The site to be covered on PhoU, a phosphate-specific transport system accessory protein from Actinomycetota, poses a mixed chemical problem. A greasy stretch that includes Phe165, Leu169, Val181 and Leu185 shares a surface with the positively charged Arg92, Arg188 and Arg192, and with the acidic Glu191 and Asp195. A binder has to accommodate both hydrocarbon and charge.

Target sequence: MREVFQSELLEVQERLVDISRSVVTIIEKATEAFLTNNVSQADQALEISDANEDKALALDELVIKILARQSPVARDLRVLVSALRISASLERMGALACHLASIARYRFPGSAVPDSLRKTFEEMSALDIQLAKKLTEVLQNADVDLARAIQAEDERVDELHRSVFEVVLSDNWKENAMFTVDVTLASRYFERFADHVVEISSKVTYLTTGEWHETE

Starting binder, a 94-residue minibinder: MSILEKAKEFIIELLESFKKKTDDKKLQELIDEIIGIVEESDDPDEVLEKILEFWEELDDDDDVDDEVEDSVDKLVAIVIAPFKEVRVEEKEEQ

Structure prediction before any mutation:
């Protein structure tokens, strides 16, 4: 009876949503640490990310157990394989946020954010947080209408990322090489975090049309 | 030896050292691409432009896993900083 399999798919979805909510918390704490030199927030982001890796491992084990018991084919197999890929991408988003937190820890007690890029990094932080929150909604509701908003916000993060290089390469940039490396990396981490939201949103659209919840 | 030539020698030696420390063939290939970009031009602005193009194209490479991506990001950032310093020093001499 397919009723048991549908219940198992709902549990997989619920675990993905839970993992994505942890990613929202991780990026919130990591960006606060990055923008305000708050090492306590950085340490909390790292701790939550470690716990989230355990959740992702448990989800992988659940999916393997479902595959072994149900022997799904075609569409149902695609749903479960996509869930593993989404879980891996969510884990990676947590790791990218933790890279930001690590820059803040490394730079402490100095600022990780130069004055000339403060507004840029504040906007990138707000956008990554908004993207992570929208991703949770996409995972809960398969809301394809959010994909347009996600794409526009990702495009804005890409614009800001490019503008960081314009500042770093300008004649007015006077920071030492190590700080230049840290700023360059931070900008890249914001951009890659946003890219993963777009990737997961595309996979959820595929799961929806590939009938994540369809039985017919 | 010019400031540019010193920067190129230092960066290439560093990249070769990282290449020797990894068994990952994809990372070795990407390091060779970075070395090629650094070797091919005597213009720091051209090196910076080409390295940024390389970095953007990395996002489209399906064979790059997370650990390789992290390593390449750090190597690219390490290349950018010295070439920025070369540009500043050349302008101050003028």

The binder meets the site with its third and fourth helices. All structures and outcomes here come from computation, and no affinity has been measured. Each candidate makes one substitution in the parent sequence, meaning the best design up to that point, and is compared with it.

The first candidate changes binder Asp65 to Asn, at a loop position with no steady contact with the target. For this variant, we'd expect binding on par with the parent's. The asparagine makes no lasting contact either, so the charge removed here appears to matter little. The parent sequence stays.

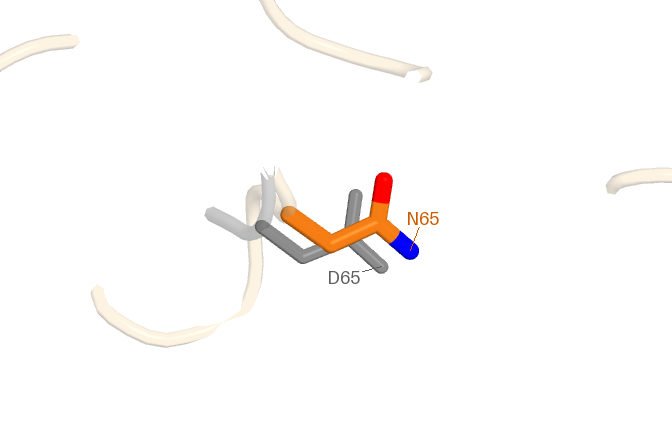
Asp65 to Asn, with the old side chain in gray and the new one in orange; target residues, blue in these close-ups, are too distant to appear here. The close-ups each come from a single predicted structure, whose polar contacts are dashed; a bond that most other predictions lack is treated as absent in the text.

Binder Asp70 to Ser alters a helix 4 residue that forms salt bridges with the target's Arg92 and Arg192 and lies against its His99, to which it hydrogen-bonds. The predicted verdict is a severely impaired binder. The model cannot place the variant on the target with confidence, so its contacts are unknown. A short, neutral hydroxyl is presumably no substitute for a carboxylate among these partners, and Asp70 is kept.

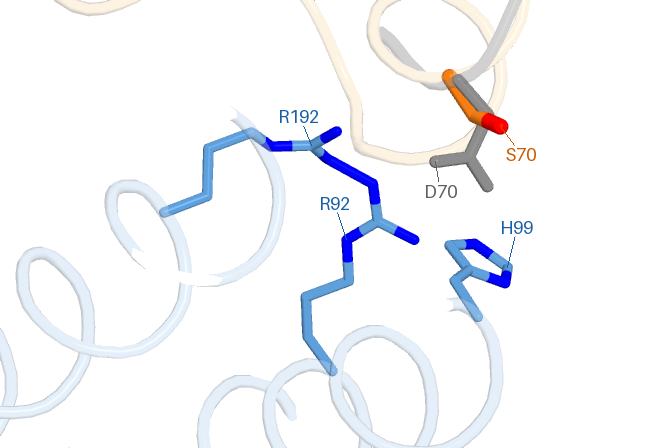
Asp70 to Ser, laid onto the earlier design's pose, with target Arg92, His99 and Arg192.

In helix 3, binder Leu52 to Ala replaces a side chain that rests on the target's Phe165. The computed consequence for complex formation is a loss. Alanine leaves Phe165 and only grazes target Leu169, while binder Lys74 and Lys84 come away from target Leu185 and Leu169, respectively. A methyl group probably supplies too little nonpolar surface for the aromatic ring. Leu52 remains.

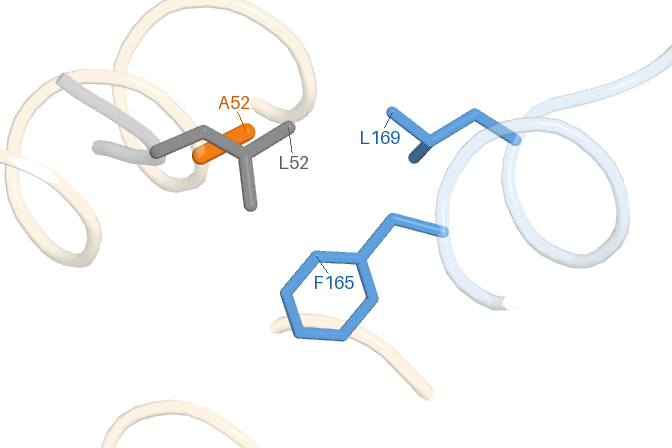
Leu52 to Ala, with target Phe165 and Leu169.

Binder Ile78 to His changes a helix 4 residue that just brushes the target's Val181. Our model suggests that the substitution enhances recognition of the target. Histidine settles against Val181, and its flat ring may reach the valine more easily than a branched side chain does. The gain comes even though binder Asp66 and Glu69 lose their salt bridges to target Arg92. The His78 variant becomes the parent sequence.

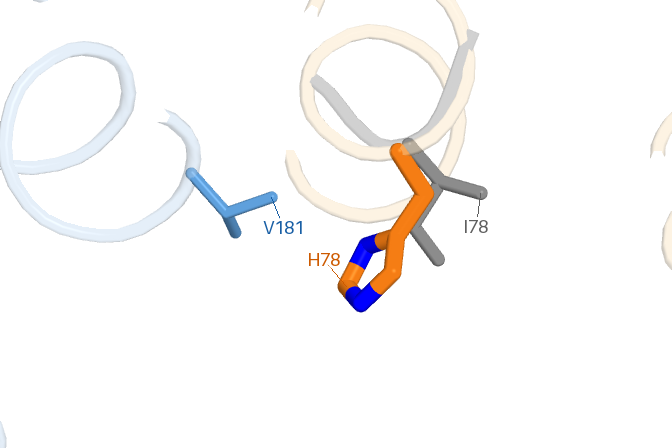
Ile78 to His, with target Val181.

Binder Leu52 to Lys returns to the leucine on the target's Phe165. The variant's predicted affinity sinks below the parent's. Lysine still lies against Phe165, and binder Ile80 joins it there, but binder Lys84 slips off target Leu169. Taken with the alanine result, this suggests that the position needs leucine's nonpolar bulk, which neither a methyl nor a flexible, charged chain provides. The parent is unchanged.

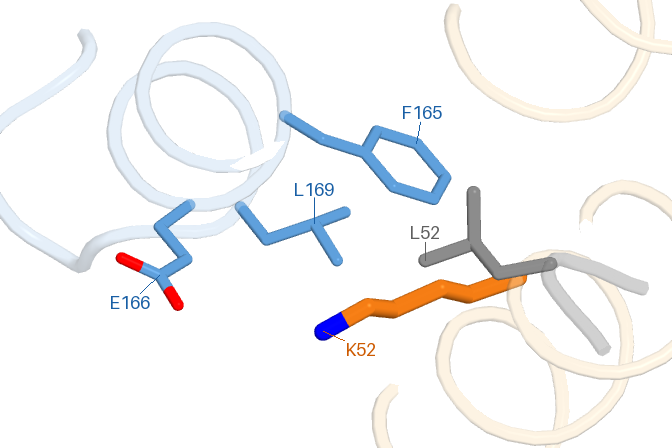
Leu52 to Lys, with target Phe165, Glu166 and Leu169.

Binder Leu58 to Ser, in helix 3, replaces a residue in marginal contact with the target's Arg188. Against the target, the serine form is predicted to perform on a par with the parent. Serine has no steady partner there, which implies that the leucine's light touch contributes little. The substitution is not carried forward.

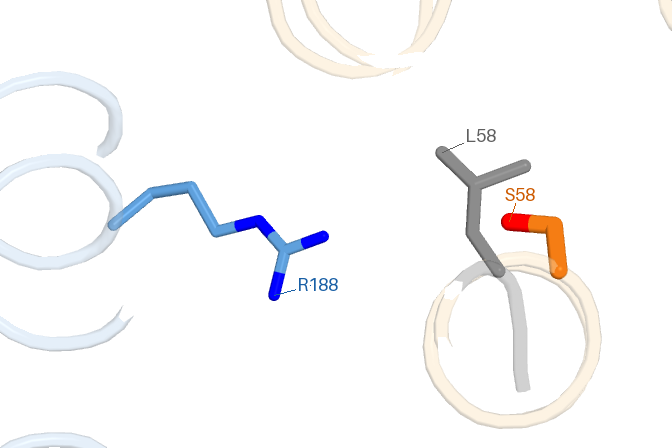
Leu58 to Ser, with target Arg188.

Binder Asp70 to Gly removes a side chain that, in the current parent, touches and hydrogen-bonds to the target's His99 and pairs with its Arg192. We'd expect binding to be far weaker than the parent's. As with serine, no reliable bound arrangement emerges. Glycine may also loosen the helix, but the loss common to both variants is the carboxylate, making that the likelier cause. Asp70 stays.

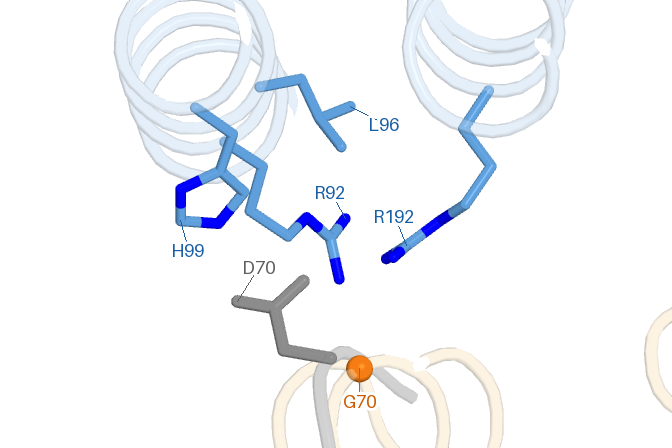
Asp70 to Gly, with target Arg92, Leu96, His99 and Arg192.

Binder Ile51 to Thr falls at a helix 3 position that does not consistently touch the target. The computed verdict is an equivalent binder. Threonine also stays clear of the target, and although binder Asp66 recovers its salt bridge to target Arg92, no benefit is evident. The parent keeps Ile51.

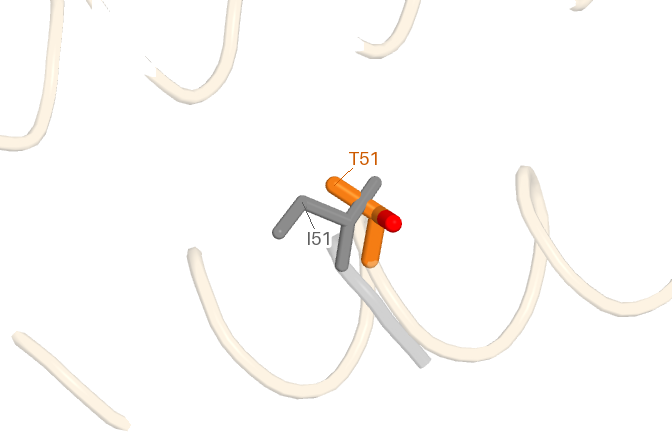
Ile51 to Thr, with no target residue near enough to be drawn.

In helix 4, binder Asp66 to Asn changes a residue that leans on the target's Arg92 without a salt bridge in the current parent. The predicted effect on complex formation is a gain. Asparagine keeps that contact while the surrounding network shifts. Binder Glu69 trades target Arg188 for Arg92, binder Asp59 picks up target Arg192, and binder Trp55 adds a backbone hydrogen bond with Arg188. Meanwhile, binder Asp70 loses Arg192 and binder Asp73 no longer rests on Arg188. Removing a charge from this crowded acidic patch may let the remaining carboxylates pair more favorably. Asn66 joins His78 in the parent sequence.

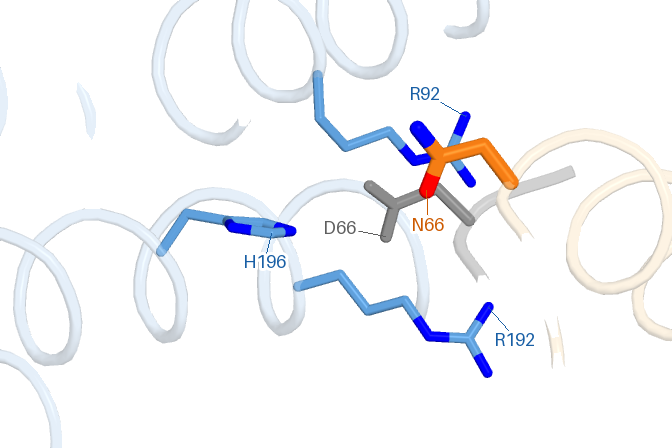
Asp66 to Asn, with target Arg92, Arg192 and His196.

Binder Leu48 to Val alters a helix 3 residue nestled against the target's Leu169. Our model suggests that this hinders recognition of the target. Valine still touches Leu169, and binder Leu52 now does too, so the contacts alone do not explain the decline. Valine is shorter and less comfortable in a helix, either of which could contribute. Leu48 is retained.

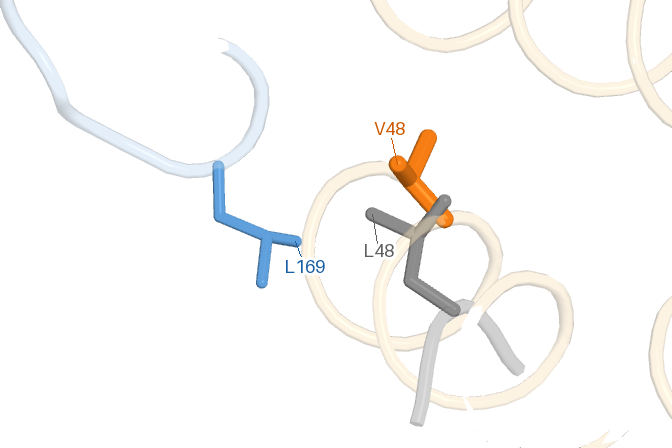
Leu48 to Val, with target Leu169.

Binder Glu56 to Ala, also in helix 3, replaces a residue that only skims the target's Arg188. The variant's computed affinity falls below the parent's. Alanine makes no steady contact, binder Trp55 loses its backbone hydrogen bond with Arg188, and binder Asp73 switches from target Arg192 to Arg188. The glutamate may help organize the charged network despite having little direct contact. It stays in the parent.

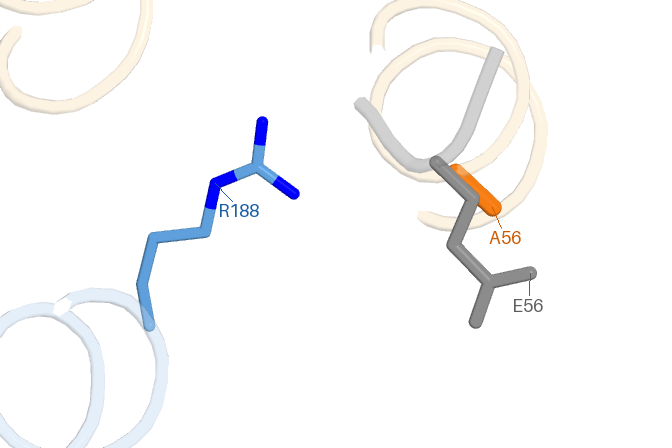
Glu56 to Ala, with target Arg188.

Binder Glu85 to Gln changes a helix 4 residue that hydrogen-bonds to the backbone of the target's Ala177. In the prediction, the glutamine form performs about as well as the parent. The hydrogen bond disappears with no lasting replacement, so it seems dispensable, perhaps because water can satisfy the same groups. The parent sequence stands.

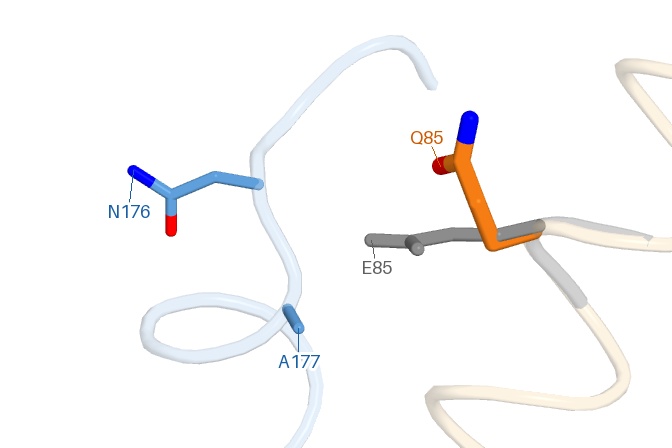
Glu85 to Gln, with target Asn176 and Ala177.

Binder Glu69 to Tyr replaces a helix 4 residue that bridges the target's Arg92 and Arg192 and also lies along the latter. Here we'd expect binding to be much weaker than the parent's. Tyrosine makes only glancing contact with these arginines, and a new salt bridge from binder Asp73 to target Arg188 does not compensate. The spot apparently calls for negative charge, which a bulky neutral ring cannot supply. Glu69 is kept.

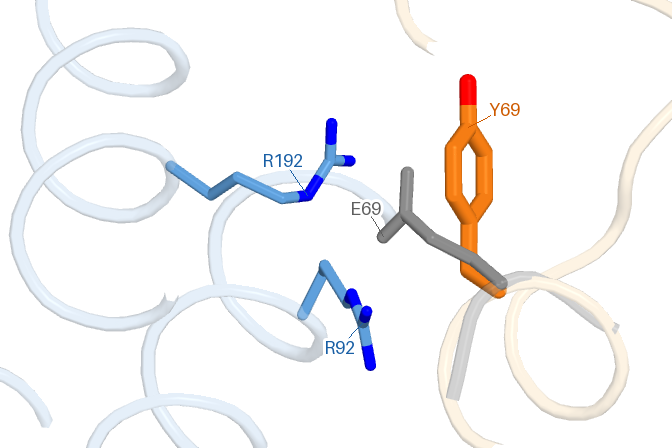
Glu69 to Tyr, with target Arg92 and Arg192.

Binder Pro82 to Val lies in helix 4, at a position without a steady target partner. The predicted verdict is an improved binder. Valine has no such partner either, and hydrogen bonds from binder Lys84 and Glu85 to the backbone of target Leu169 and Ala177, respectively, are lost. The contacts therefore do not account for the gain. Proline lacks the backbone NH that a helix uses for hydrogen bonding, so replacing it may steady helix 4. Val82 enters the parent sequence.

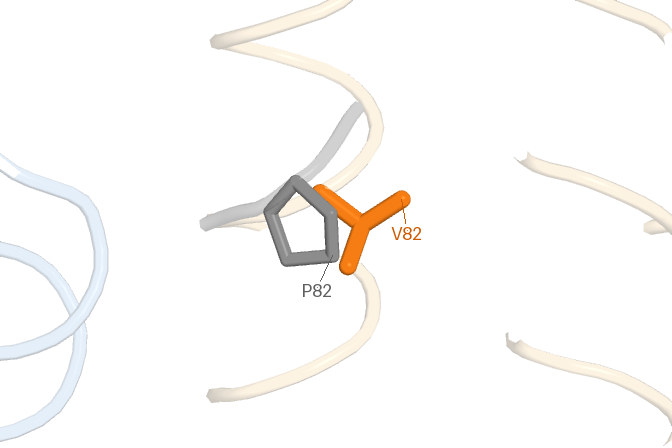
Pro82 to Val, with no target residue close enough to show.

In helix 3, binder Trp55 to Ser changes a residue that spans the target's Phe165, Thr184 and Arg188 and shares a backbone hydrogen bond with that arginine. The modelled consequence for complex formation is a loss. Serine preserves the hydrogen bond but none of the packing, and a salt bridge gained between binder Asp73 and Arg188 does not make up for it. The broad indole probably matters because it covers both nonpolar surface and the arginine's flank. Trp55 remains.

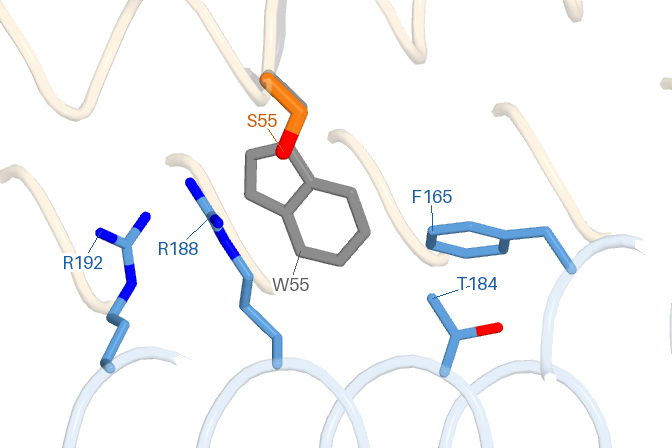
Trp55 to Ser, with target Phe165, Thr184, Arg188 and Arg192.

Binder Ala81 to Gly alters a helix 4 residue that sits against the target's Ala177 and Thr180. Our model suggests that recognition of the target is essentially unaffected. Glycine is only faintly in touch with these residues, and binder Ala77 leaves target Thr184, while binder Lys84 regains its hydrogen bond to the backbone of target Leu169. The methyl may contribute little, or the changes may offset each other. The parent keeps alanine.

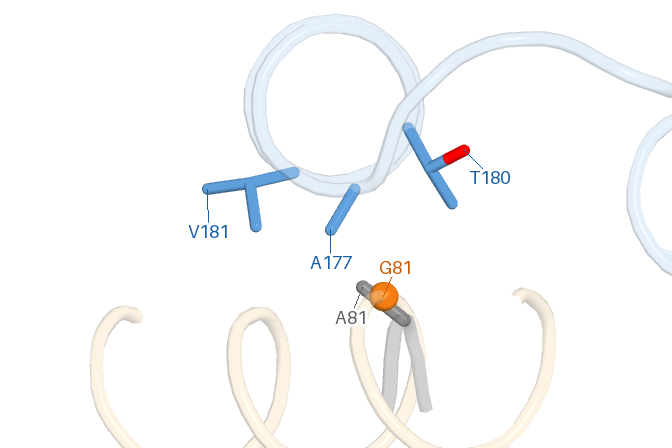
Ala81 to Gly, with target Ala177, Thr180 and Val181.

Binder Asp73 to Tyr replaces a helix 4 residue that forms a salt bridge with the target's Arg192. The variant's affinity is predicted to drop below the parent's. Tyrosine spreads across target Arg188, Tyr189 and Arg192 and hydrogen-bonds to Arg192, but the salt bridge is gone and binder Glu69 no longer lies along that arginine. The added surface seems to be worth less than the charge pairing. Asp73 stays.

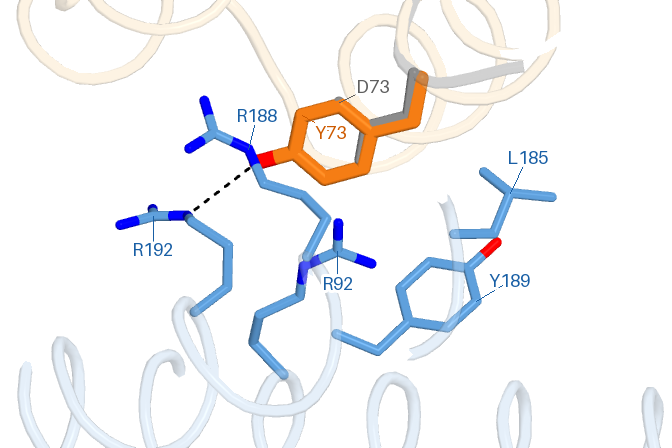
Asp73 to Tyr, with target Arg92, Leu185, Arg188, Tyr189 and Arg192.

The best design overall combines Ile78 to His, Asp66 to Asn and Pro82 to Val. It is predicted to be far better than the starting binder, and its interface is modelled with confidence.

Final sequence: MSILEKAKEFIIELLESFKKKTDDKKLQELIDEIIGIVEESDDPDEVLEKILEFWEELDDDDDVDNEVEDSVDKLVAHVIAVFKEVRVEEKEEQ

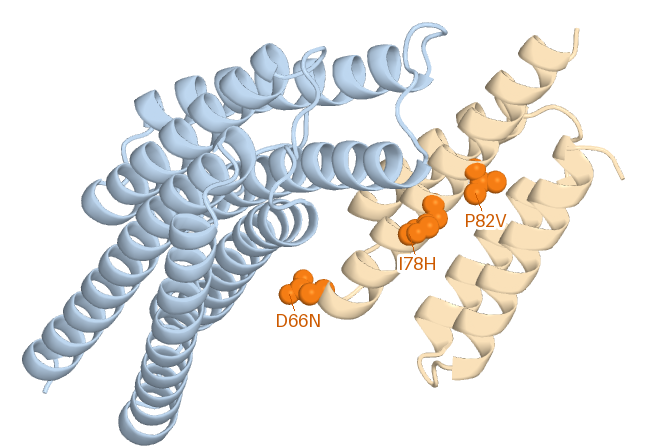
The final complex, with the target in pale blue, the binder in pale orange and the side chains that differ from the start as orange spheres.

For this target, the predictions favor carboxylates at binder positions 69 and 70, facing the target's Arg92, His99 and Arg192. The neutral replacements tried there are the most damaging of all. Binder Asp73 and Glu56 are also worth keeping, but acid is not preferred everywhere, since position 66 does better with a neutral amide.

On the nonpolar side, the predictions favor binder Leu48 against target Leu169, binder Leu52 against target Phe165, and the large ring of binder Trp55 across target Phe165, Thr184 and Arg188. They also favor histidine at binder position 78, beside target Val181, and valine over proline at 82. Binder positions 51, 58, 65, 81 and 85 tolerate the substitutions tried. The changes to avoid are shrinking the nonpolar anchors, putting lysine at position 52, and trading the arginine-facing acids at 69 or 73 for tyrosine.